# Side-chain changes in a minibinder against PilG

The target was the pilus assembly protein PilG from Halieaceae.

Target sequence: MTEQAEDQDIAGVRVAIVDDAKTIRMMMSHTLKKMGCEVESAEDGYRALGLFRRFRPEIIFLDISMPGLDGYQTCSLIRHSEETRDIPVILLSSSDGIFDIARGQARGATAHVSKIPPDAVLRQLIHEHTRTSGVAA

Starting minibinder sequence: QNYSLDELMERMSGEAMDFFIVAYHNGEAAFRAGVKLATPKDAKLLRQAYKEMLKQRAEEANQ

Predicted starting complex, target first:
């Protein structure tokens, strides 16, 4: 029975988290797994590209402030690969500046949120970008 | 003895992690509530982890 759980449930969604901070990866992984998601994480953009190929995430949470290859550069690489260009990318930031939002959009980001968003925000973002009704109302 | 925040979080049960995340978002009052509800083992981890988190925030503020 595909009852009420389907409308609000993100169980089984494959989520990738890319962030150099292990605390962020651990907290977000814990929260998302508790919501029923399949979760993998990577500590930098280079490792993330390999992860995307094998794990095939349906949505990516991507930290902006990574050393070396930052989140904007990583997002650009995601958009330049045929295998990943269409995956929703949610940028994670320690600040909510309007320039940060515009810059993310210019690099092809889907949305921009603070790090470790509240559970409701995570659920909404994932549902909206992976389980939106493709059937016109 | 001087475990990093990462090491402390690796030792947390799922319930301890829930309490820590709530404290992370809501501060000291939420931390105290979580410690009261946690098992003795989890409460110890929570106190150590919250202390390390505050220490990291204080170090970042001094830059």
């Amino acid at each position: 029975m595909t009852e009420q759980a389907e409308d609000q449930d993100i169980a089984g969604v494959r989520v990738a988290i890319v962030d150099d901070a292990k605390t962020i990866r651990m907290m977000m992984s814990h929260t998302l797994k508790k919501m029923g998601c399949e979760v993998e994480s990577a500590e930098d953009g280079y490792r993330a590209l390999g992860l995307f190929r094998r794990f095939r995430p349906e949505i990516i949470f991507l930290d902006i402030s990574m050393p070396g290859l930052d989140g904007y550069q990583t997002c650009s690489l995601i958009r330049h690969s045929e295998e990943t260009r269409d995956i929703p990318v949610i940028l994670l930031s320690s600040s909510d500046g309007i320039f940060d939002i515009a810059r993310g959009q210019a690099r092809g980001a889907t949305a921009h949120v603070s790090k470790i968003p509240p559970d409701a925000v995570l659920r909404q973002l994932i549902h909206e970008h992976t389980r939106t009704s493709g059937v016109a109302a | 003895q001087n475990y990093s925040l990462d090491e402390l979080m690796e030792r947390m049960s799922g319930e301890a992690m829930d309490f820590f995340i709530v404290a992370y978002h809501n501060g000291e009052a939420a931390f105290r509530a979580g410690v009261k509800l946690a098992t003795p083992k989890d409460a110890k981890l929570l106190r150590q982890a919250y202390k390390e988190m505050l220490k990291q925030r204080a170090e970042e503020a001094n830059q």

All structures and changes in binding described here were predicted, and none was measured.

## F20A

The change F20A, in helix 2 of the binder, was disfavored by the calculation. It reduced a large aromatic side chain to a methyl group. Neither the starting design nor the variant could be placed reliably on the target, so no contact could account for the difference. The starting sequence remained the working design.

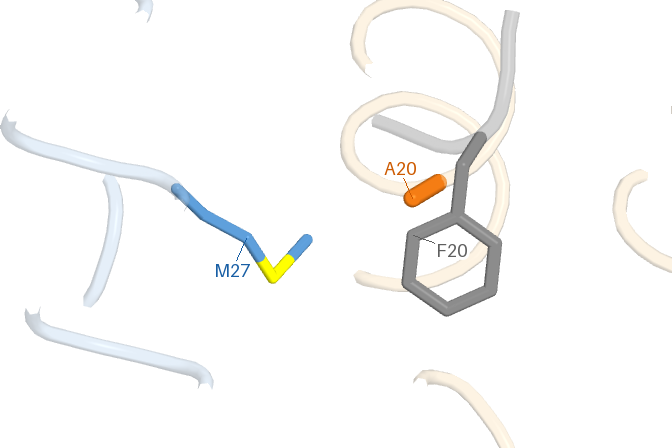
F20A beside target M27, with the old side chain in gray, the new one in orange and the target in blue. Each close-up shows one of several predicted models, with close polar atoms joined by dashes; the text follows the consensus of the predictions, so the two can differ.

## H25R

With H25R, also in helix 2, the design was expected to be a far stronger binder. The histidine version had lacked a well-defined binding mode, but R25 formed hydrogen bonds to the backbone of target I116 and P117, lay against P118 and made a salt bridge with D119. Arginine probably suited this site because its long side chain could follow the loop while its positively charged tip served both backbone carbonyls and an acidic side chain. Histidine, shorter and mostly neutral, offered less of this chemistry. The variant became the working design.

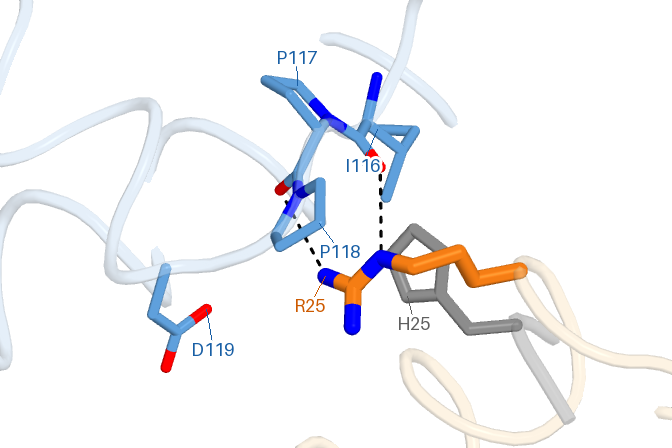
H25R with target residues I116, P117, P118 and D119.

## D18H

D18H, in helix 2, was computed to be unfavorable and was not kept. The aspartate had formed a hydrogen bond with target H30 and rested against target K34, with which it made a salt bridge. Histidine only grazed H30. The likely cost was the loss of a negative charge well placed to meet the lysine.

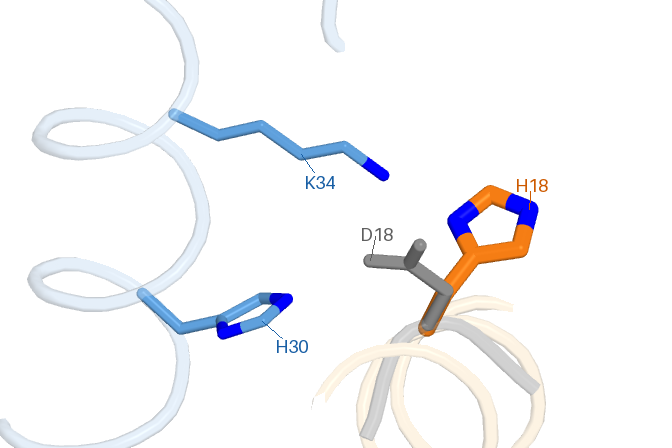
D18H with target H30 and K34.

## I21L

The calculation strongly disfavored I21L in helix 2, and isoleucine stayed. I21 had fitted against both M27 and H30 of the target, whereas leucine reached only M27. A new contact between binder R25 and target I116 did not compensate. Since the two side chains were alike in size and hydrophobicity, the result suggested that shape mattered here, particularly where the side chain branched.

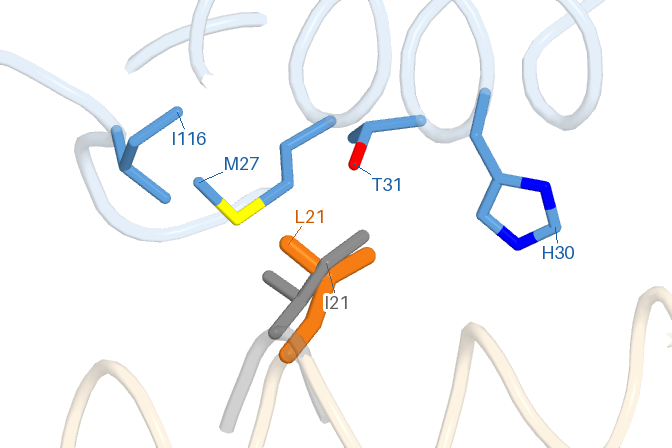
I21L among target residues M27, H30, T31 and I116.

## R25D

The helix 2 variant R25D was expected to be a much weaker binder and was discarded. Arginine had engaged the target from I116 through D119; with aspartate, the binder no longer had a dependable position. The short acidic side chain could not donate the same hydrogen bonds to the loop backbone, and its charge would probably have been repelled by target D119.

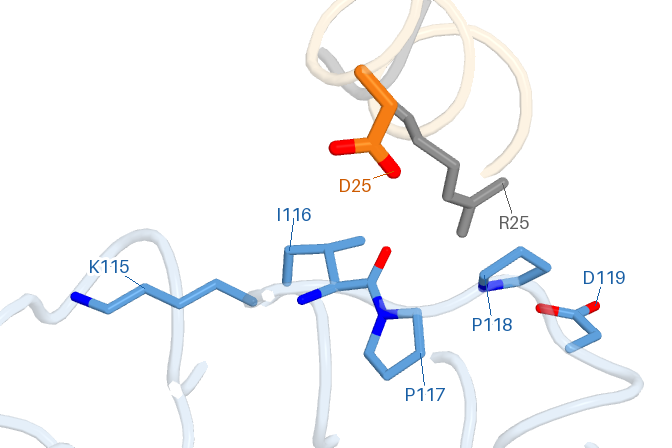
R25D beside the target segment from K115 to D119.

## D6Q

D6Q, in helix 1, was computed to be about neutral. Aspartate had rested against target K22, and glutamine did the same. Although D6 lay beside a lysine, it had formed no salt bridge with it, which may explain why a neutral polar side chain served about as well. The working design retained D6.

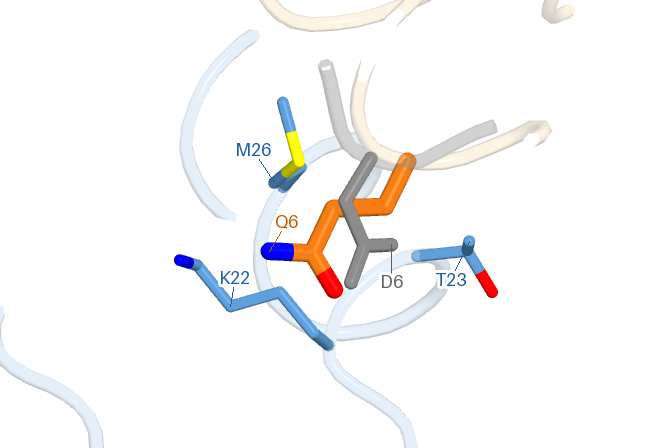
D6Q with target K22, T23 and M26.

## Q56Y

In helix 4, Q56Y was disfavored by the calculation and was not carried forward. Neither glutamine nor tyrosine made lasting contact with the target. Elsewhere, binder E10 lost its contact with target M26. The bulky ring may have altered the arrangement of the binder's helices, but the contacts gave no direct explanation.

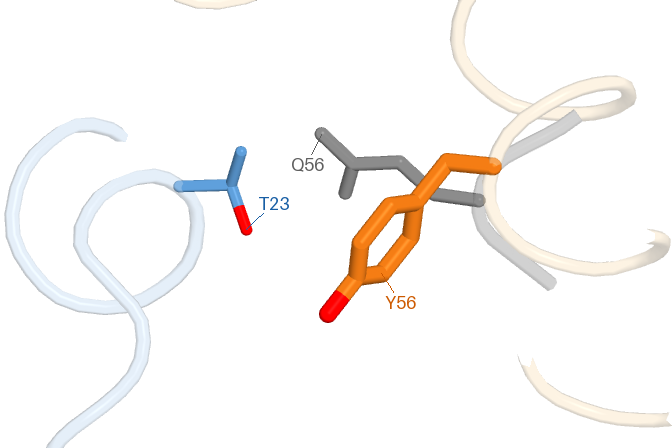
Q56Y shown with target T23.

## M17N

M17N, in helix 2, was computed to be highly unfavorable, so methionine was kept. M17 had lain against target H30, while the asparagine variant yielded no trustworthy model of the complex. A long, flexible, largely nonpolar side chain could plausibly fit against the histidine ring in a way that a short polar amide could not.

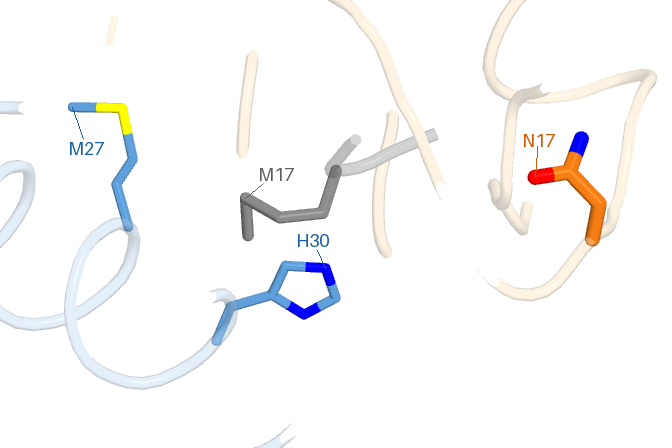
M17N overlaid on the earlier design's pose, with target M27 and H30.

## M17S

At the same position, M17S was strongly disfavored by the calculation and was set aside. The binder's placement again became uncertain once the methionine that met target H30 was gone. Serine was both small and polar, so lost reach, lost nonpolar surface or both could have been responsible.

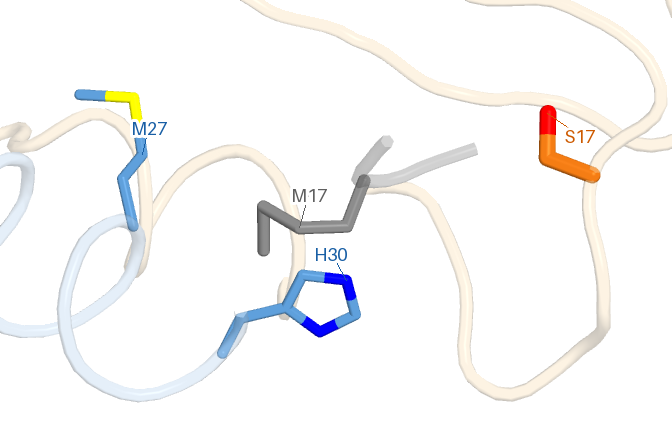
M17S superimposed on the earlier design's pose, beside target M27 and H30.

## I21N

A far weaker binder was expected from I21N in helix 2. Isoleucine had contacted target M27 and H30; asparagine kept M27, gave up H30 and formed a hydrogen bond with target T31. Binder R25 also came to lie against target I116 but lost its hydrogen bond to that residue's backbone. The new polar contact apparently could not replace the fit of isoleucine, and, as with leucine, the penalty accompanied a loss of contact with H30. The working design kept I21.

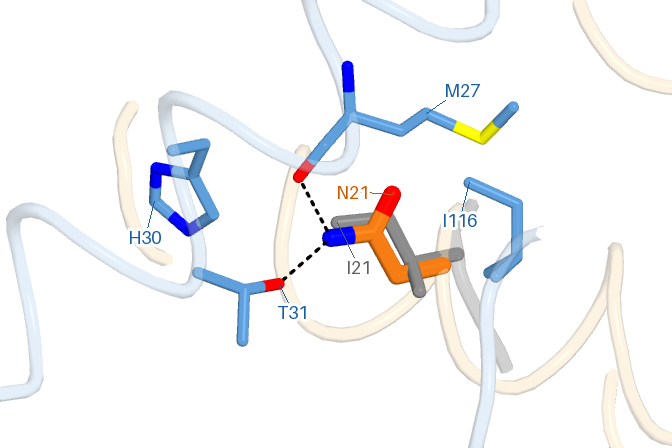
I21N with target M27, H30, T31 and I116.

## M9I

The helix 1 change M9I was computed to be unfavorable and was not adopted. Methionine had spanned T23, M26 and M27 on the target helix. Isoleucine still met T23 and M26 but missed M27, and a hydrogen bond gained between binder D6 and target T23 did not offset this. Both side chains were hydrophobic, so methionine's advantage probably lay in its length and flexibility.

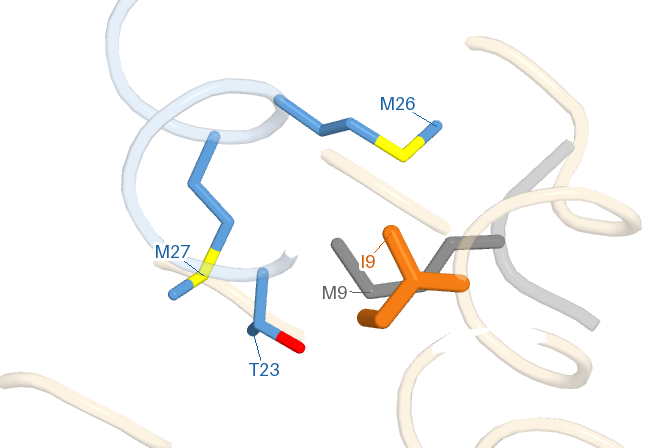
M9I facing target T23, M26 and M27.

## F20N

F20N, in helix 2, was heavily disfavored by the calculation, and phenylalanine remained. In the working design its ring had pressed against target M27, a common pairing of aromatic and sulfur-containing side chains. With asparagine, no clear binding mode emerged. Together with the alanine result in the starting design, this pointed to a need for a large nonpolar side chain at position 20.

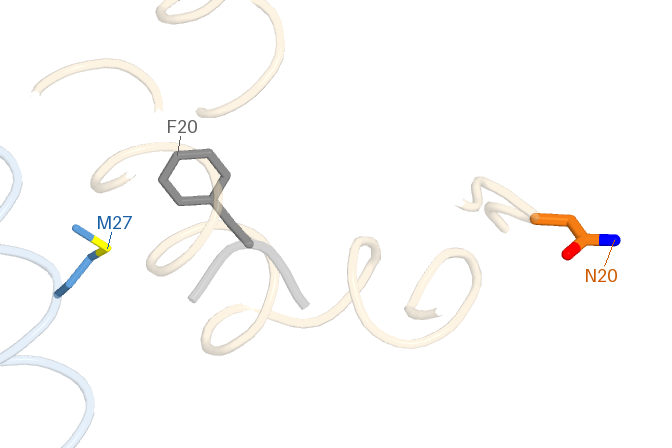
F20N laid over the earlier design's pose, with target M27.

## D18W

With D18W in helix 2, the design was expected to be a much weaker binder, and the change was dropped. Aspartate had supplied a hydrogen bond to target H30 and a salt bridge to target K34, whereas the tryptophan variant could not be positioned with any certainty. Like histidine, tryptophan removed the negative charge, and its greater bulk may have accounted for the larger penalty.

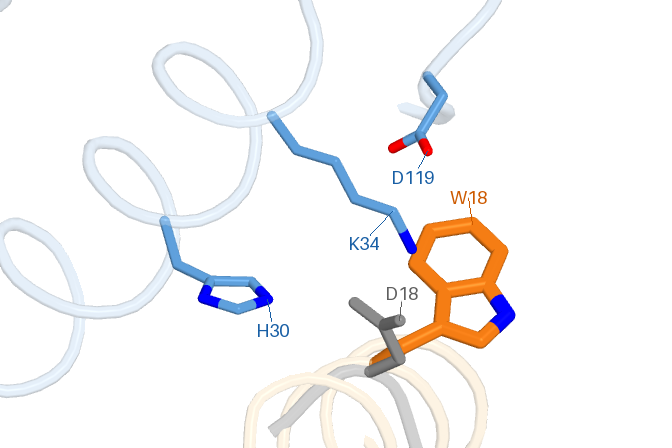
D18W with target H30, K34 and D119.

## M17T

The calculation strongly disfavored M17T in helix 2, leaving the working design unchanged. Without the methionine that had leaned on target H30, the complex was again poorly defined. Threonine offered a methyl group that serine lacked, but it was still short and polar. All three replacements at position 17 were thus consistent with a need for length and nonpolar surface, though they did not separate the two.

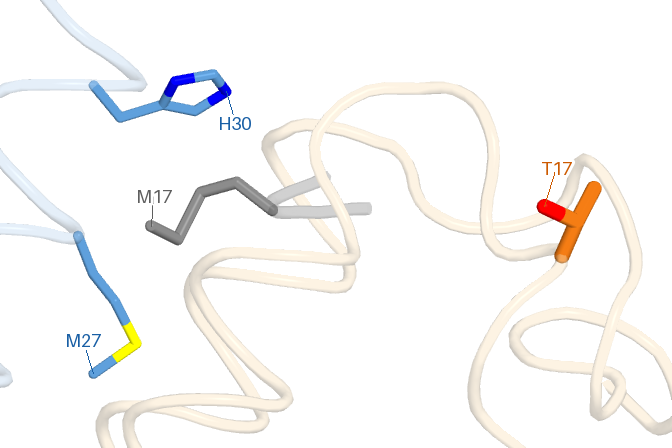
M17T overlaid on the earlier design's pose, near target M27 and H30.

## L37K

L37K, in helix 3, was favored by the calculation. Neither leucine nor lysine had any persistent contact with the target, so the interface did not explain the gain. Lysine may have suited a solvent-facing site or improved the binder's charge balance, but both ideas were conjecture. The change joined H25R in the working design.

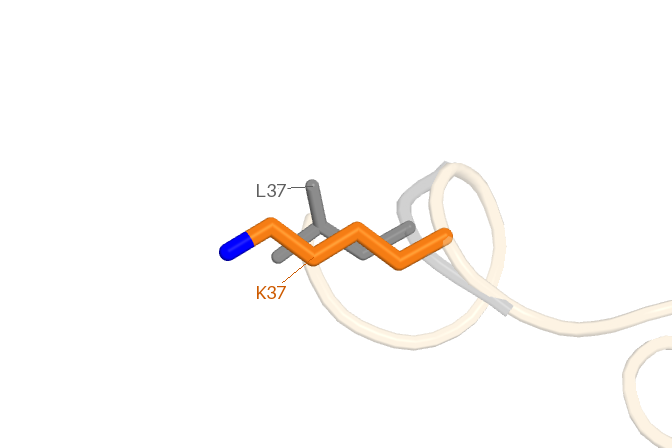
L37K, with no target residue near enough to be drawn.

## E10H

Predicted binding was essentially unchanged by E10H in helix 1. Glutamate had made a salt bridge with target K22 and lain against target M26, while histidine merely brushed M26. The salt bridge apparently contributed little on balance, perhaps because water competed well for these charged groups. This contrasted with binder D18, where replacing the acid had been costly. E10 stayed in the working design.

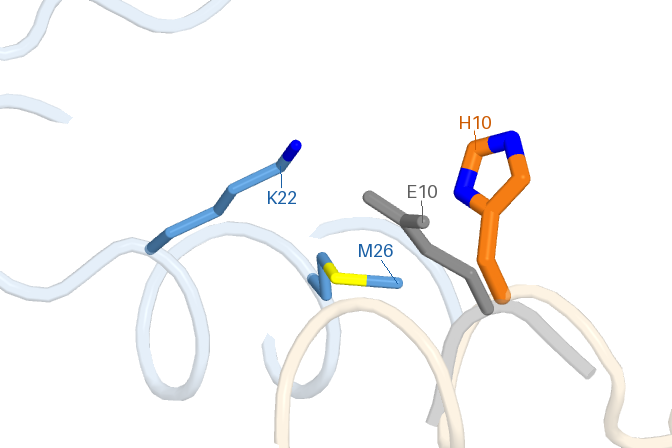
E10H with target K22 and M26.

## L5N

The change L5N, in helix 1, was computed to be very unfavorable and was not retained. Leucine had nestled against target T23, and asparagine formed a hydrogen bond with it instead. Contacts also shifted across the interface: binder M17, F20 and R25 newly met target M27, T23 and I116, respectively, while binder E10 no longer lay against target M26, nor binder D18 against target K34. The spread of these effects suggested that leucine helped to seat the binder's helices, a role that a hydrogen bond did not fill.

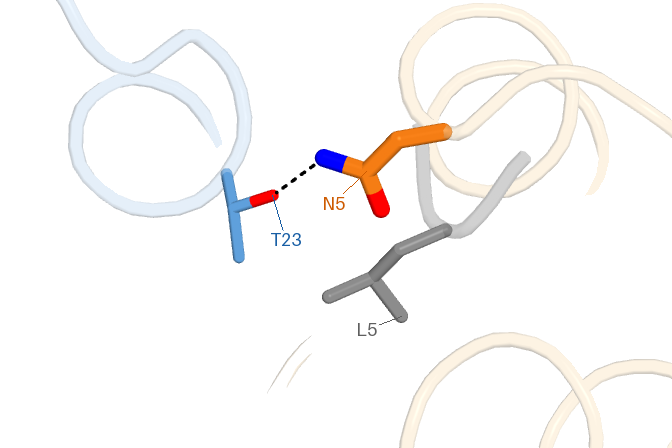
L5N beside target T23.

## V22A

The helix 2 variant V22A was expected to be a stronger binder, and it became the working design. Neither valine nor alanine engaged the target consistently. Binder R25 gained a contact with target I116, but that contact had also appeared in strongly disfavored variants and could hardly explain the gain alone. Alanine's greater tendency to form helices may have steadied the helix that carried much of the interface.

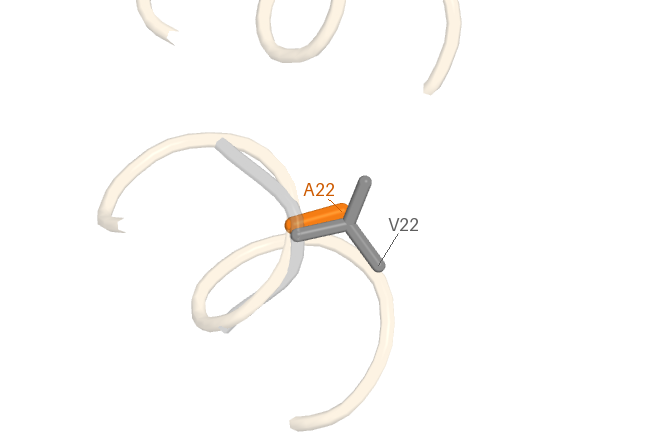
V22A, with no target residue close enough to be shown.

## The final design

The best design overall carried V22A, H25R and L37K. It was expected to be a far stronger binder than the starting design and, unlike it, had a confidently modelled interface.

Final sequence: QNYSLDELMERMSGEAMDFFIAAYRNGEAAFRAGVKKATPKDAKLLRQAYKEMLKQRAEEANQ

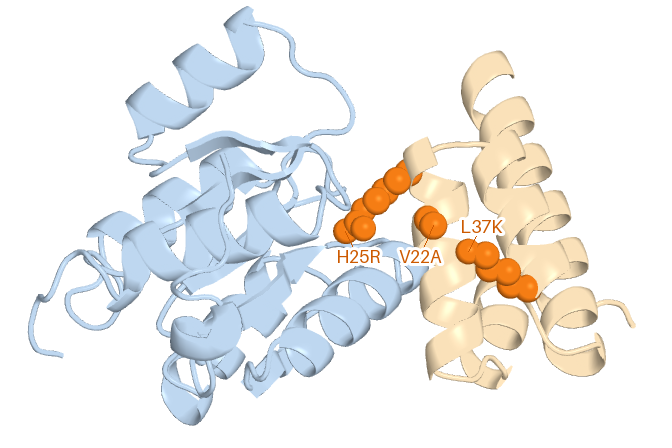
The whole final complex, with the target in pale blue, the binder in pale orange and the side chains changed by V22A, H25R and L37K as orange spheres.

## What the predictions favored against PilG

The predictions favored arginine at binder position 25, where it could donate hydrogen bonds to the target loop at I116 and P117, lie along I116 and P118, and pair with D119. This was the only single change to bring a large computed gain, and both histidine and aspartate fared far worse.

Along the target helix, the calculation preferred nonpolar side chains of particular shapes: binder L5 against target T23, binder M9 across target T23, M26 and M27, binder M17 against target H30, binder F20 against target M27, and binder I21 against target M27 and H30. Binder Y24 bridged target M27 and I116, although no variant tested its importance. Among the acidic residues, aspartate was preferred at position 18, opposite target H30 and K34, whereas positions 6 and 10, near target K22, tolerated glutamine and histidine, respectively. Outside the contact surface, alanine was favored over valine at 22, lysine over leucine at 37, and glutamine over tyrosine at 56.

The changes to avoid, according to the predictions, were short polar side chains at positions 5, 17, 20 and 21, even where they added a hydrogen bond, along with aromatic rings in place of D18 and an acid at position 25. Even the conservative changes M9I and I21L were disfavored, suggesting that this surface called for side chains with suitable reach and branching as well as nonpolar character.